User: The target is ChrR-like cupin domain-containing protein, and the binder is a 63-residue minibinder.
Target sequence: MPEAPTTEPWAGTPPVPHALRPDAKPEAYMAKIAEGDEKLWVPIVEDVYSKPVWISPSLNMWADVLMAKKPCIVNRHYHPKPIWAYTISGKWAYLEHDWTATAGDFIFETPGESHTLVSYEHPDPMKVFFVVSGPLMWLDEEGNSVGHYDVFDYMRDAREHYEKVGLGADYVDTLIR
Starting binder sequence: MVELREPTEEEKAIAEELVKDYFENGMNREQLRQKYIDDHGPGNKEAMYAVLAETVEIIVERK
Every structure and every effect discussed here is computed, not measured: each mutant is judged by comparing how a structure prediction model scores its interface with how it scores that of the design it came from. First, Leu4Gln. Is this mutant predicted to be the better binder?

Advisor: No, it is predicted to be worse, so the starting design stays in place. Leu4 sits in the binder's N-terminal loop, where its side chain rests against the target's Pro71, Cys72 and Ile73 and its backbone pairs with that of Pro71. With Gln4 the model no longer places this residue confidently. A likely reason is that a polar side chain is a poor substitute for a greasy one on this largely nonpolar patch.

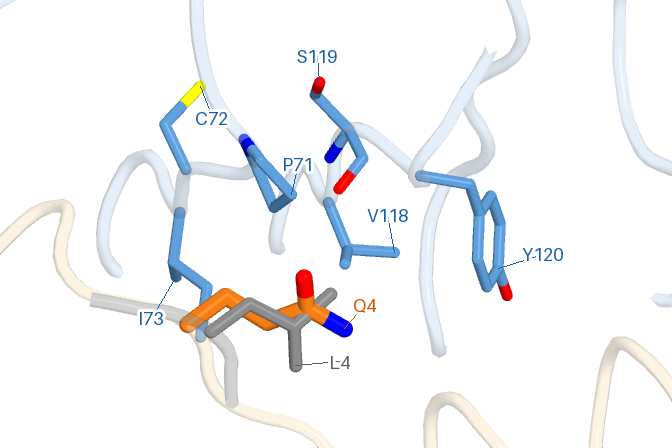
Leu4Gln, with the old side chain in gray, the new one in orange and target residues including Pro71, Cys72 and Ile73 in blue. Here and below, any dashes link polar atoms that lie close in one sampled model; the discussion ignores those that don't recur across predictions.

User: Next, Leu52Trp/Val60Ser, made from the same starting design. True or false: this mutant is predicted to bind the target less tightly than the best design so far.

Advisor: False; predicted binding is roughly equal, and the starting design is kept. Both residues are on the binder's third helix. Trp52 still packs against the target's Leu95, as Leu52 did. Ser60 stays against Trp99 and Thr100 and adds hydrogen bonds to Thr100. Elsewhere, the binder's Arg33 loses its salt bridge with Glu96 and its hydrogen bond to Thr116. Those gains and losses may offset each other, but the pair can't show what either mutation does alone.

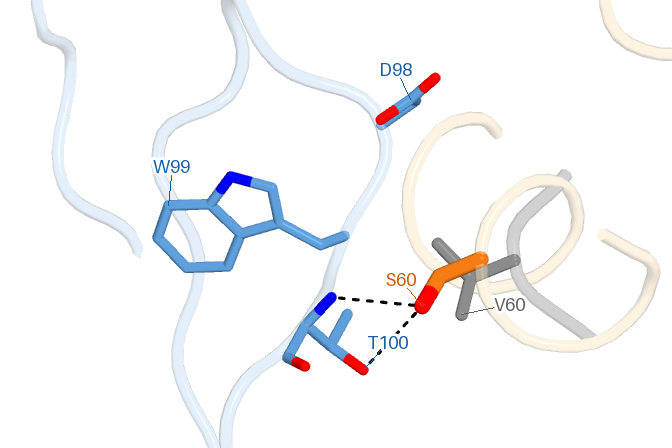
Val60Ser, shown beside the target's Asp98, Trp99 and Thr100.

User: Take Met1Phe, at the very start of the binder. In which direction is it predicted to shift affinity?

Advisor: Neither; predicted affinity is about unchanged, and the starting design is still the one to beat. Met1 lies in the N-terminal loop against the target's Val45, Val48, Cys72, Ile73 and Val74. Phe1 touches the same five residues, and its backbone adds a hydrogen bond to Asn75. One nonpolar side chain replaces another, which plausibly explains why so little changes.

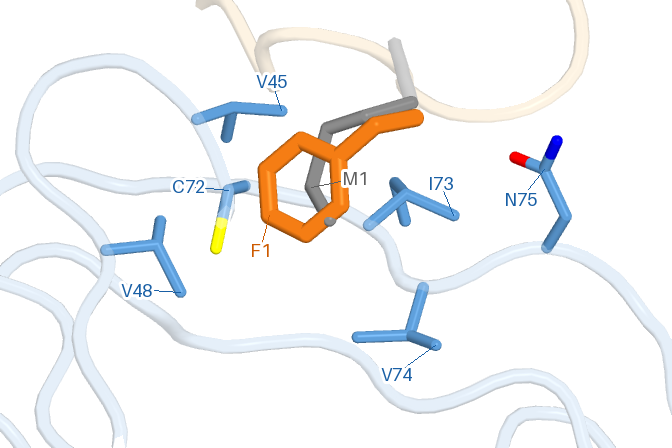
Met1Phe, shown against the target's Val45, Val48, Cys72, Ile73, Val74 and Asn75.

User: Same position, smaller side chain: Met1Val. Is this mutant predicted to be a poorer binder than the best design so far?

Advisor: No, it is predicted to be a better one, and it becomes the best design so far. The contacts don't explain why. Val1 touches only Val45 and Cys72 on the target, while Met1 also reached Val48, Ile73 and Val74. One possibility is that a shorter, stiffer side chain pays less to settle at a loose chain end. Either way, more contact at position 1 is not automatically better.

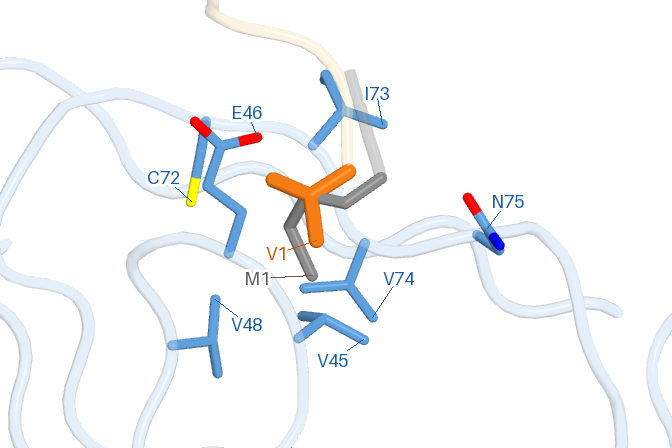
Met1Val, shown with the target's Val45, Val48, Cys72 and Ile73.

User: Now with Val1 in place, Arg29His. Does the mutant retain, exceed or fall short of the predicted binding of the best design so far?

Advisor: It roughly retains it, so the Val1 design stays. Arg29, on the binder's second helix, packs along the target's Glu96, His97 and Asp98, forms a salt bridge with Asp98 and hydrogen-bonds to the backbone of Leu95. His29 still packs on Glu96 and His97, and it hydrogen-bonds to Asp98 and to the backbone of His97. One set of polar contacts replaces another, which fits the small change.

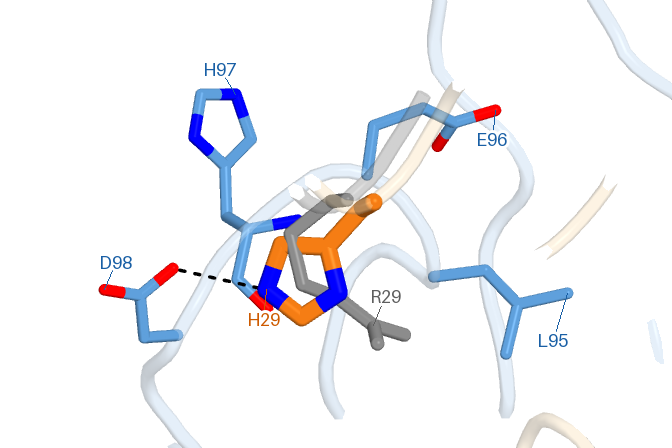
Arg29His, shown beside the target's Leu95, Glu96, His97 and Asp98.

User: Then Val2Thr/Ile59Leu/Val60Asp together. Is this triple mutant predicted to be the better binder?

Advisor: No, it is predicted to be worse, and the Val1 design is kept. In the N-terminal loop, Thr2 keeps the backbone pairing with the target's Ile73 and adds a hydrogen bond to Asn75. Residue 59 has no steady contact with the target before or after. Asp60 gains a hydrogen bond to Thr100 but gives up packing on Asp98 and Trp99. Further away, the binder's Lys45 loses its salt bridge with Glu141, which may contribute. Three mutations at once leave the cause open.

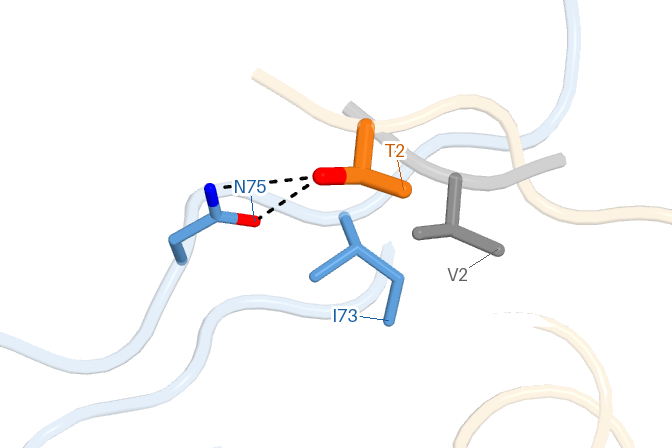
Val2Thr, shown beside the target's Ile73 and Asn75.

User: Val60Asp by itself, then. True or false: it is predicted to bind less tightly than the best design so far.

Advisor: False; predicted binding is about equal, and the Val1 design remains the reference. Asp60 again hydrogen-bonds to the target's Thr100 and packs on it, but now sits close to Asp98, another negative charge. The new hydrogen bond and that repulsion may roughly cancel. This also suggests that the triple mutant's predicted loss depends on Val2Thr, Ile59Leu or the combination, not on Val60Asp alone.

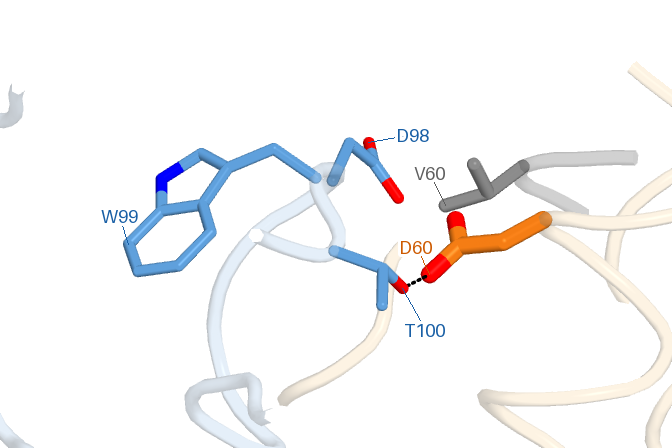
Val60Asp, shown beside the target's Asp98, Trp99 and Thr100.

User: Now Arg29Met/Val60Asp, again from the Val1 design. In which direction is predicted affinity expected to move?

Advisor: Upward, by a large margin, and this double mutant becomes the best design so far. Met29 gives up Arg29's salt bridge with the target's Asp98 and its hydrogen bond to Leu95's backbone, keeping only packing on Glu96 and His97. Asp60 packs on Trp99 and Thr100 and hydrogen-bonds to Thr100, while the binder's Lys63 gains a hydrogen bond to Asp98's backbone. Since Val60Asp alone is predicted to be neutral, the gain needs Met29, though Arg29Met is never tested alone. The contacts don't fully account for its size.

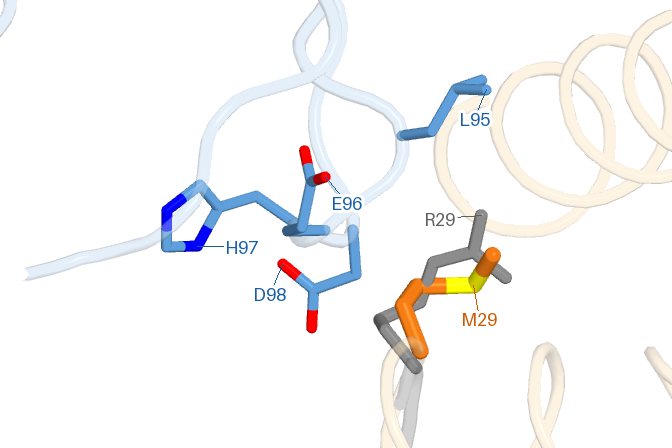
Arg29Met, shown beside the target's Leu95, Glu96, His97 and Asp98.

User: With Met29 and Asp60 both in place, try Asp60Leu. Is this mutant predicted to be a poorer binder?

Advisor: Yes, a far poorer one, so Asp60 stays. Leu60 actually packs on more of the target, touching Asp98, Trp99 and Thr100, but it can't keep Asp60's hydrogen bond to Thr100. The binder's Lys63 also loses its hydrogen bond to Asp98's backbone. In this Met29 background, a polar group at position 60 seems to be worth more than extra greasy contact.

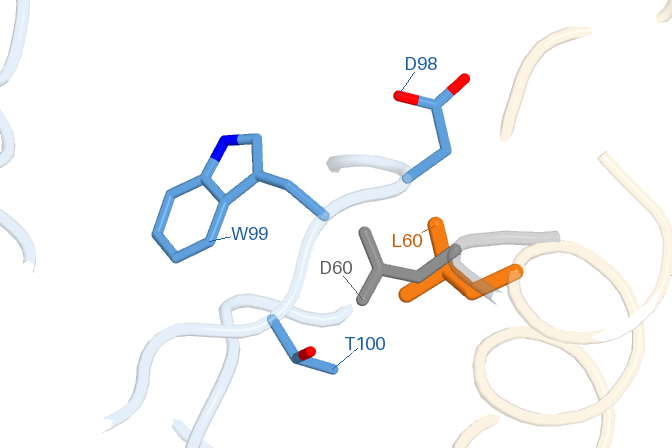
Asp60Leu, shown beside the target's Asp98, Trp99 and Thr100.

User: Leu52Lys, in the middle of the third helix. Does it retain, exceed or fall short of the best design's predicted binding?

Advisor: It falls far short, and the best design is unchanged. Leu52 packs on the target's Leu95, one nonpolar side chain against another. With Lys52 the model finds no trustworthy placement for the residue. The likely problem is a charged group where a greasy one belongs; Trp52, tried earlier alongside Val60Ser, kept the Leu95 contact.

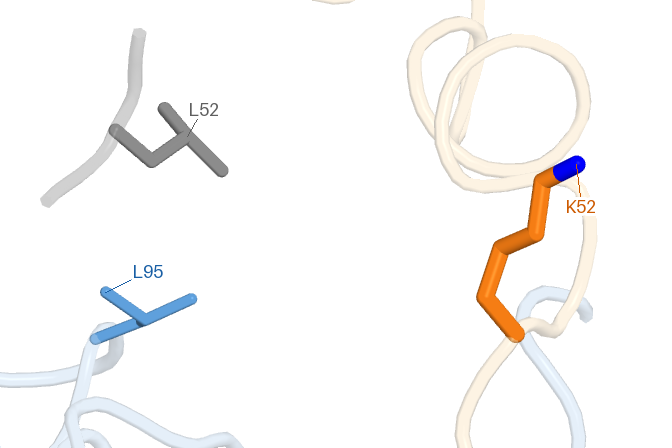
Leu52Lys, laid onto the earlier design's pose beside the target's Leu95.

User: Next, Glu30Phe/Ala53Thr/Glu57Asn. Is this triple mutant predicted to be the better binder?

Advisor: No, it is predicted to be worse, and the best design is retained. On the second helix, Phe30 still packs on the target's Glu96 but loses Glu30's salt bridge with Arg76. On the third, Asn57 swaps a salt bridge with Lys91 for a hydrogen bond. Thr53 keeps its backbone hydrogen bond to Tyr120. Losing two charge pairs is a plausible reason, but backbone pairing by the binder's Val2 and Leu4 disappears too, so no single mutation can be blamed.

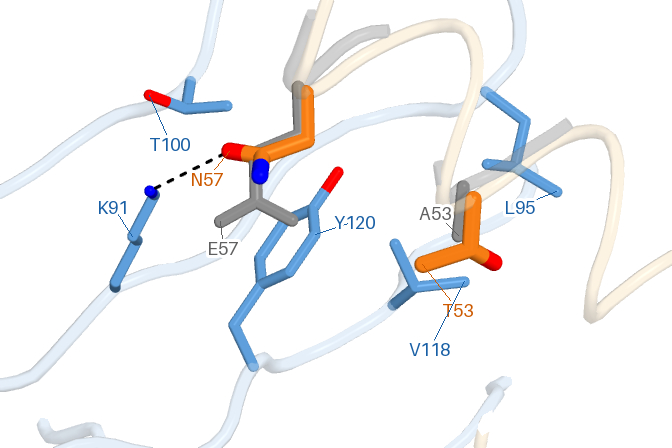
Ala53Thr and Glu57Asn, shown with the target's Lys91, Val118 and Tyr120.

User: Val1Met/Met29Arg/Asp60Ile changes three positions seen before. True or false: it is predicted to bind less tightly than the best design so far.

Advisor: True, and by a wide margin; the best design stands. Two of these mutations restore the starting residues, Met1 and Arg29, while Ile60 replaces Asp60's hydrogen bond to the target's Thr100 with a purely nonpolar side chain. None of the three is placed with confidence, so the new contacts can't be read. The result agrees with Asp60Leu, but the three effects can't be separated.

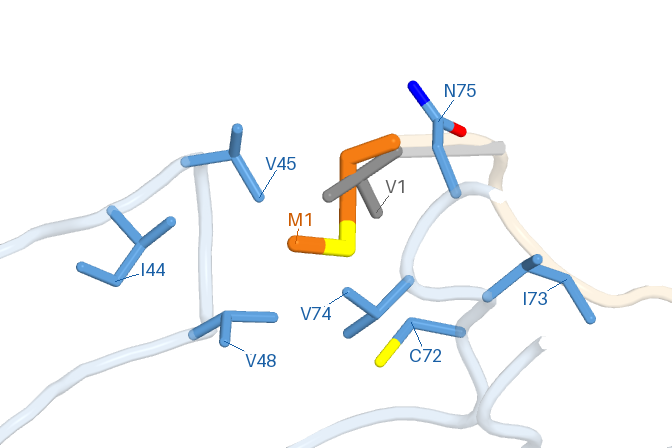
Val1Met, shown with the target's Val45, Val48, Cys72 and Ile73.

User: Now three neighbors in the N-terminal loop: Val1Leu/Val2Thr/Glu3Thr. In which direction is predicted affinity expected to shift?

Advisor: Upward; the mutant is predicted to be better and becomes the best design so far. Leu1 packs on the target's Ile73 instead of Val45 and Cys72. Thr2 keeps its backbone pairing with Ile73, packs on Val45 and Glu46, and gains a hydrogen bond to Glu46. Residue 3 makes only marginal contact either way. The Glu46 bond is a reasonable explanation, but the credit belongs to the trio, especially as Val2Thr was also part of a mutant predicted to be worse.

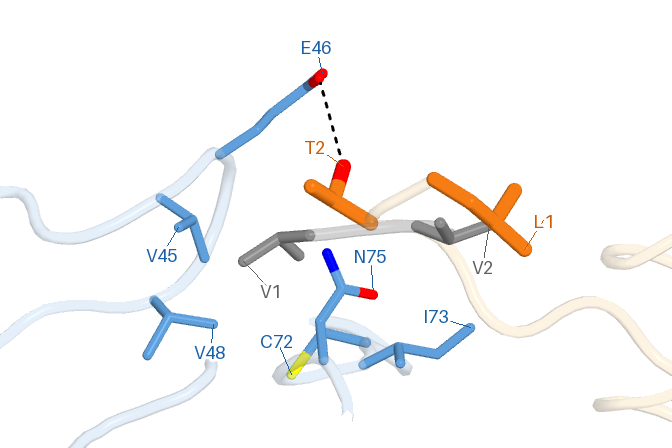
Val1Leu and Val2Thr, shown with the target's Val45, Glu46, Cys72 and Ile73.

User: From there, Leu1Phe/Tyr49Phe/Glu57Asp. Is this mutant predicted to be a poorer binder?

Advisor: Yes, much poorer, so the best design is unchanged. Phe1 touches more of the target: Ile44, Val45, Val48 and Val74. Phe49, on the third helix, still packs on Ile73 and Leu95 but lacks the hydroxyl behind Tyr49's hydrogen bond to Glu141. Asp57 keeps the salt bridge with Lys91. Thr2 also loses its contacts with Glu46. Those lost polar contacts may matter most, though the mutations aren't separated.

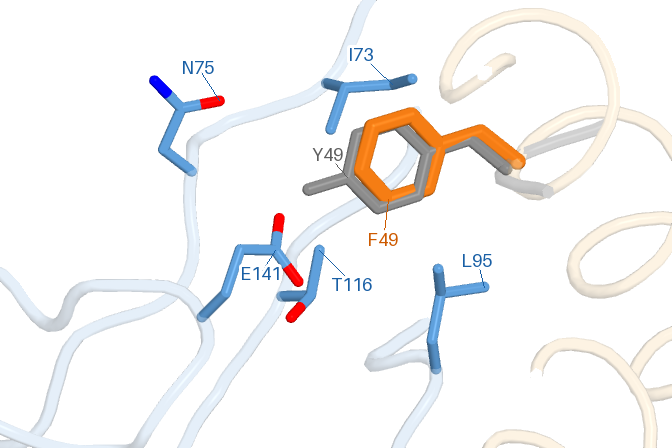
Tyr49Phe, shown with the target's Ile73, Leu95, Thr116 and Glu141.

User: Tyr22Phe/Met29Tyr/Ile37Met: does it retain, exceed or fall short of the best design's predicted binding?

Advisor: It falls far short, and the best design stays. Phe22, on the first helix, still packs on the target's Asp98 but can't make Tyr22's hydrogen bond to it. Tyr29 stays against Leu95 and Glu96 and loses His97. Residue 37 is peripheral in both versions. Losing the Asp98 bond is one likely contributor, but Thr2's contacts with Glu46 vanish as well, and the three mutations can't be ranked.

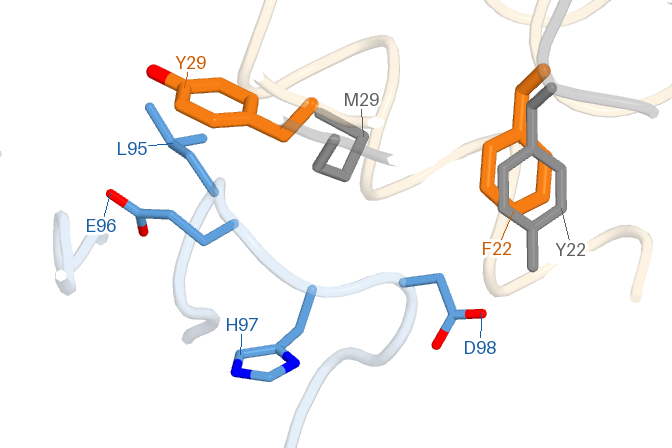
Tyr22Phe and Met29Tyr, shown with the target's Leu95, Glu96, His97 and Asp98.

User: Glu6His, back in the N-terminal loop. Is it predicted to be the better binder?

Advisor: No, it is predicted to be comparable, so Glu6 is kept. Glu6 has only a marginal contact with the target's Glu121, whereas His6 packs on that residue and hydrogen-bonds to it. The added contact earns no clear predicted benefit, perhaps because it lies at the margin of the interface.

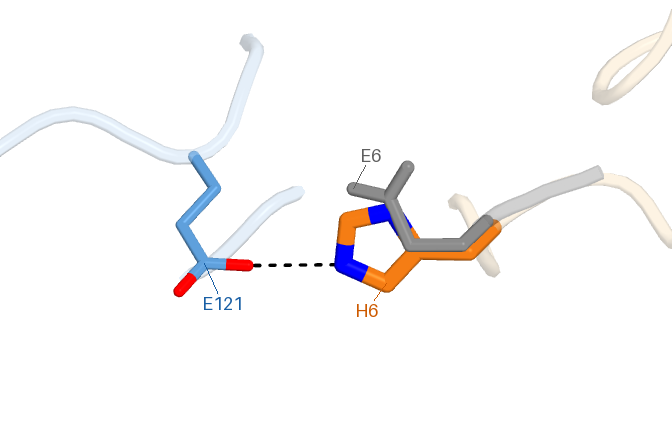
Glu6His, shown beside the target's Glu121.

User: Leu1Ile/Lys45Tyr. True or false: this mutant is predicted to bind less tightly than the best design so far.

Advisor: True, far less tightly, and the best design holds. Ile1 packs on the target's Ile44, Val45 and Val74 in place of Ile73. On the third helix, Tyr45 still packs on Glu141 but loses Lys45's salt bridge with it. Losing that charge pair is a plausible cause, yet Thr2 also loses Glu46, so position 1 may share the blame.

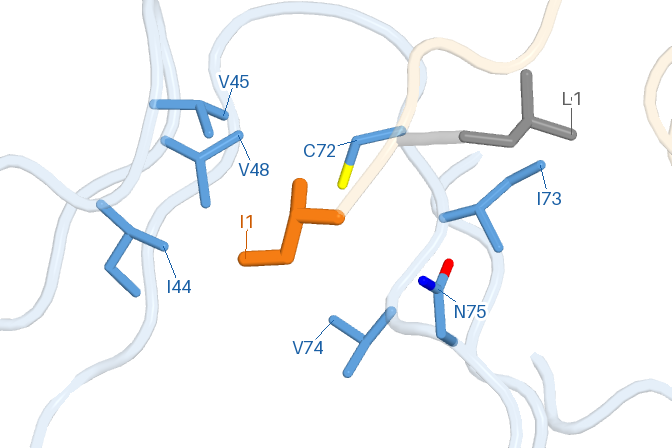
Leu1Ile, with the old binder laid onto the new pose beside the target's Val45, Ile73 and Val74.

User: And Ala53His/Lys63Glu: in which direction is predicted affinity expected to move?

Advisor: Downward, by a large margin; the best design is not replaced. Ala53, on the third helix, packs on the target's Tyr120 and hydrogen-bonds to it through its backbone. Lys63, at the C-terminal end, forms a salt bridge with Asp98 and hydrogen-bonds to its backbone. Neither new residue is placed confidently. Glu63 would set a negative charge near Asp98, and His53 is much bulkier than Ala; either could be responsible.

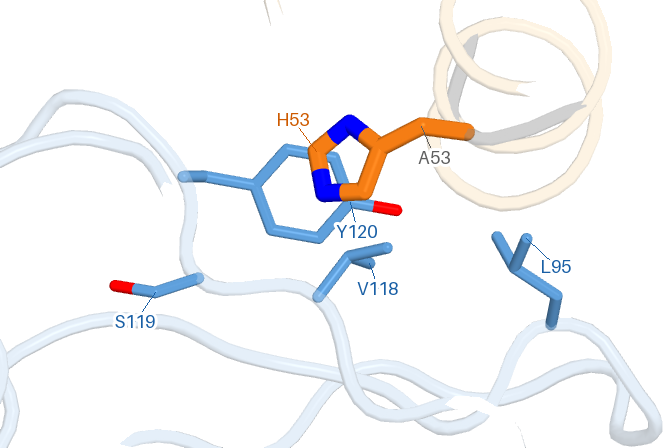
Ala53His, laid onto the earlier design's pose beside the target's Val118 and Tyr120.

User: So which design comes out on top?

Advisor: The Val1Leu/Val2Thr/Glu3Thr mutant is the overall best, and it is predicted to be far better than the starting design. It differs from the start by Met1Leu, Val2Thr, Glu3Thr, Arg29Met and Val60Asp.
Final binder sequence: LTTLREPTEEEKAIAEELVKDYFENGMNMEQLRQKYIDDHGPGNKEAMYAVLAETVEIIDERK

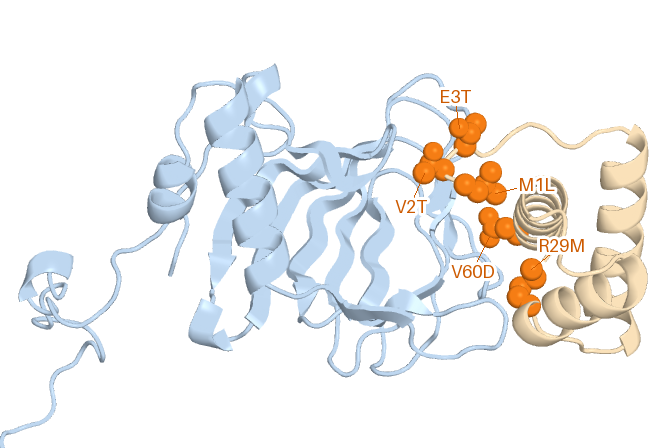
The whole final complex, with the target in pale blue, the binder in pale orange and the side chains that differ from the start as orange spheres.

User: What does this target want from a binder?

Advisor: The predictions favor greasy side chains at two binder positions: Leu4 against Pro71, Cys72 and Ile73, and Leu52 against Leu95. A polar Gln4 and a charged Lys52 are each predicted to hurt on their own.

At position 60, they favor Asp bonded to Thr100, at least once Met29 is present; Leu60 is then much worse. Met29 looks valuable beside Glu96 and His97, but only in combination with Asp60.

At the N-terminus, small nonpolar residues at position 1 do well, and adding contact there is no guarantee of improvement. Thr2 looks useful for reaching Glu46 alongside Leu1 and Thr3, though not in every background.

Around the rim, charge and hydrogen bonding appear to matter: Lys45 and Tyr49 with Glu141, Glu57 with Lys91, Glu30 with Arg76, and Tyr22 and Lys63 with Asp98. Mutants that weaken these contacts tend to be predicted worse, but always with other mutations present, so keeping them is a cautious choice and not a proven rule. The same doubt covers Ala53, where a small residue beside Tyr120 seems safest.

What to avoid, then, is polar or charged groups facing Leu95 or the Pro71 to Ile73 stretch, negative charge in place of Lys63 near Asp98, and trading a well-matched polar contact for mere bulk.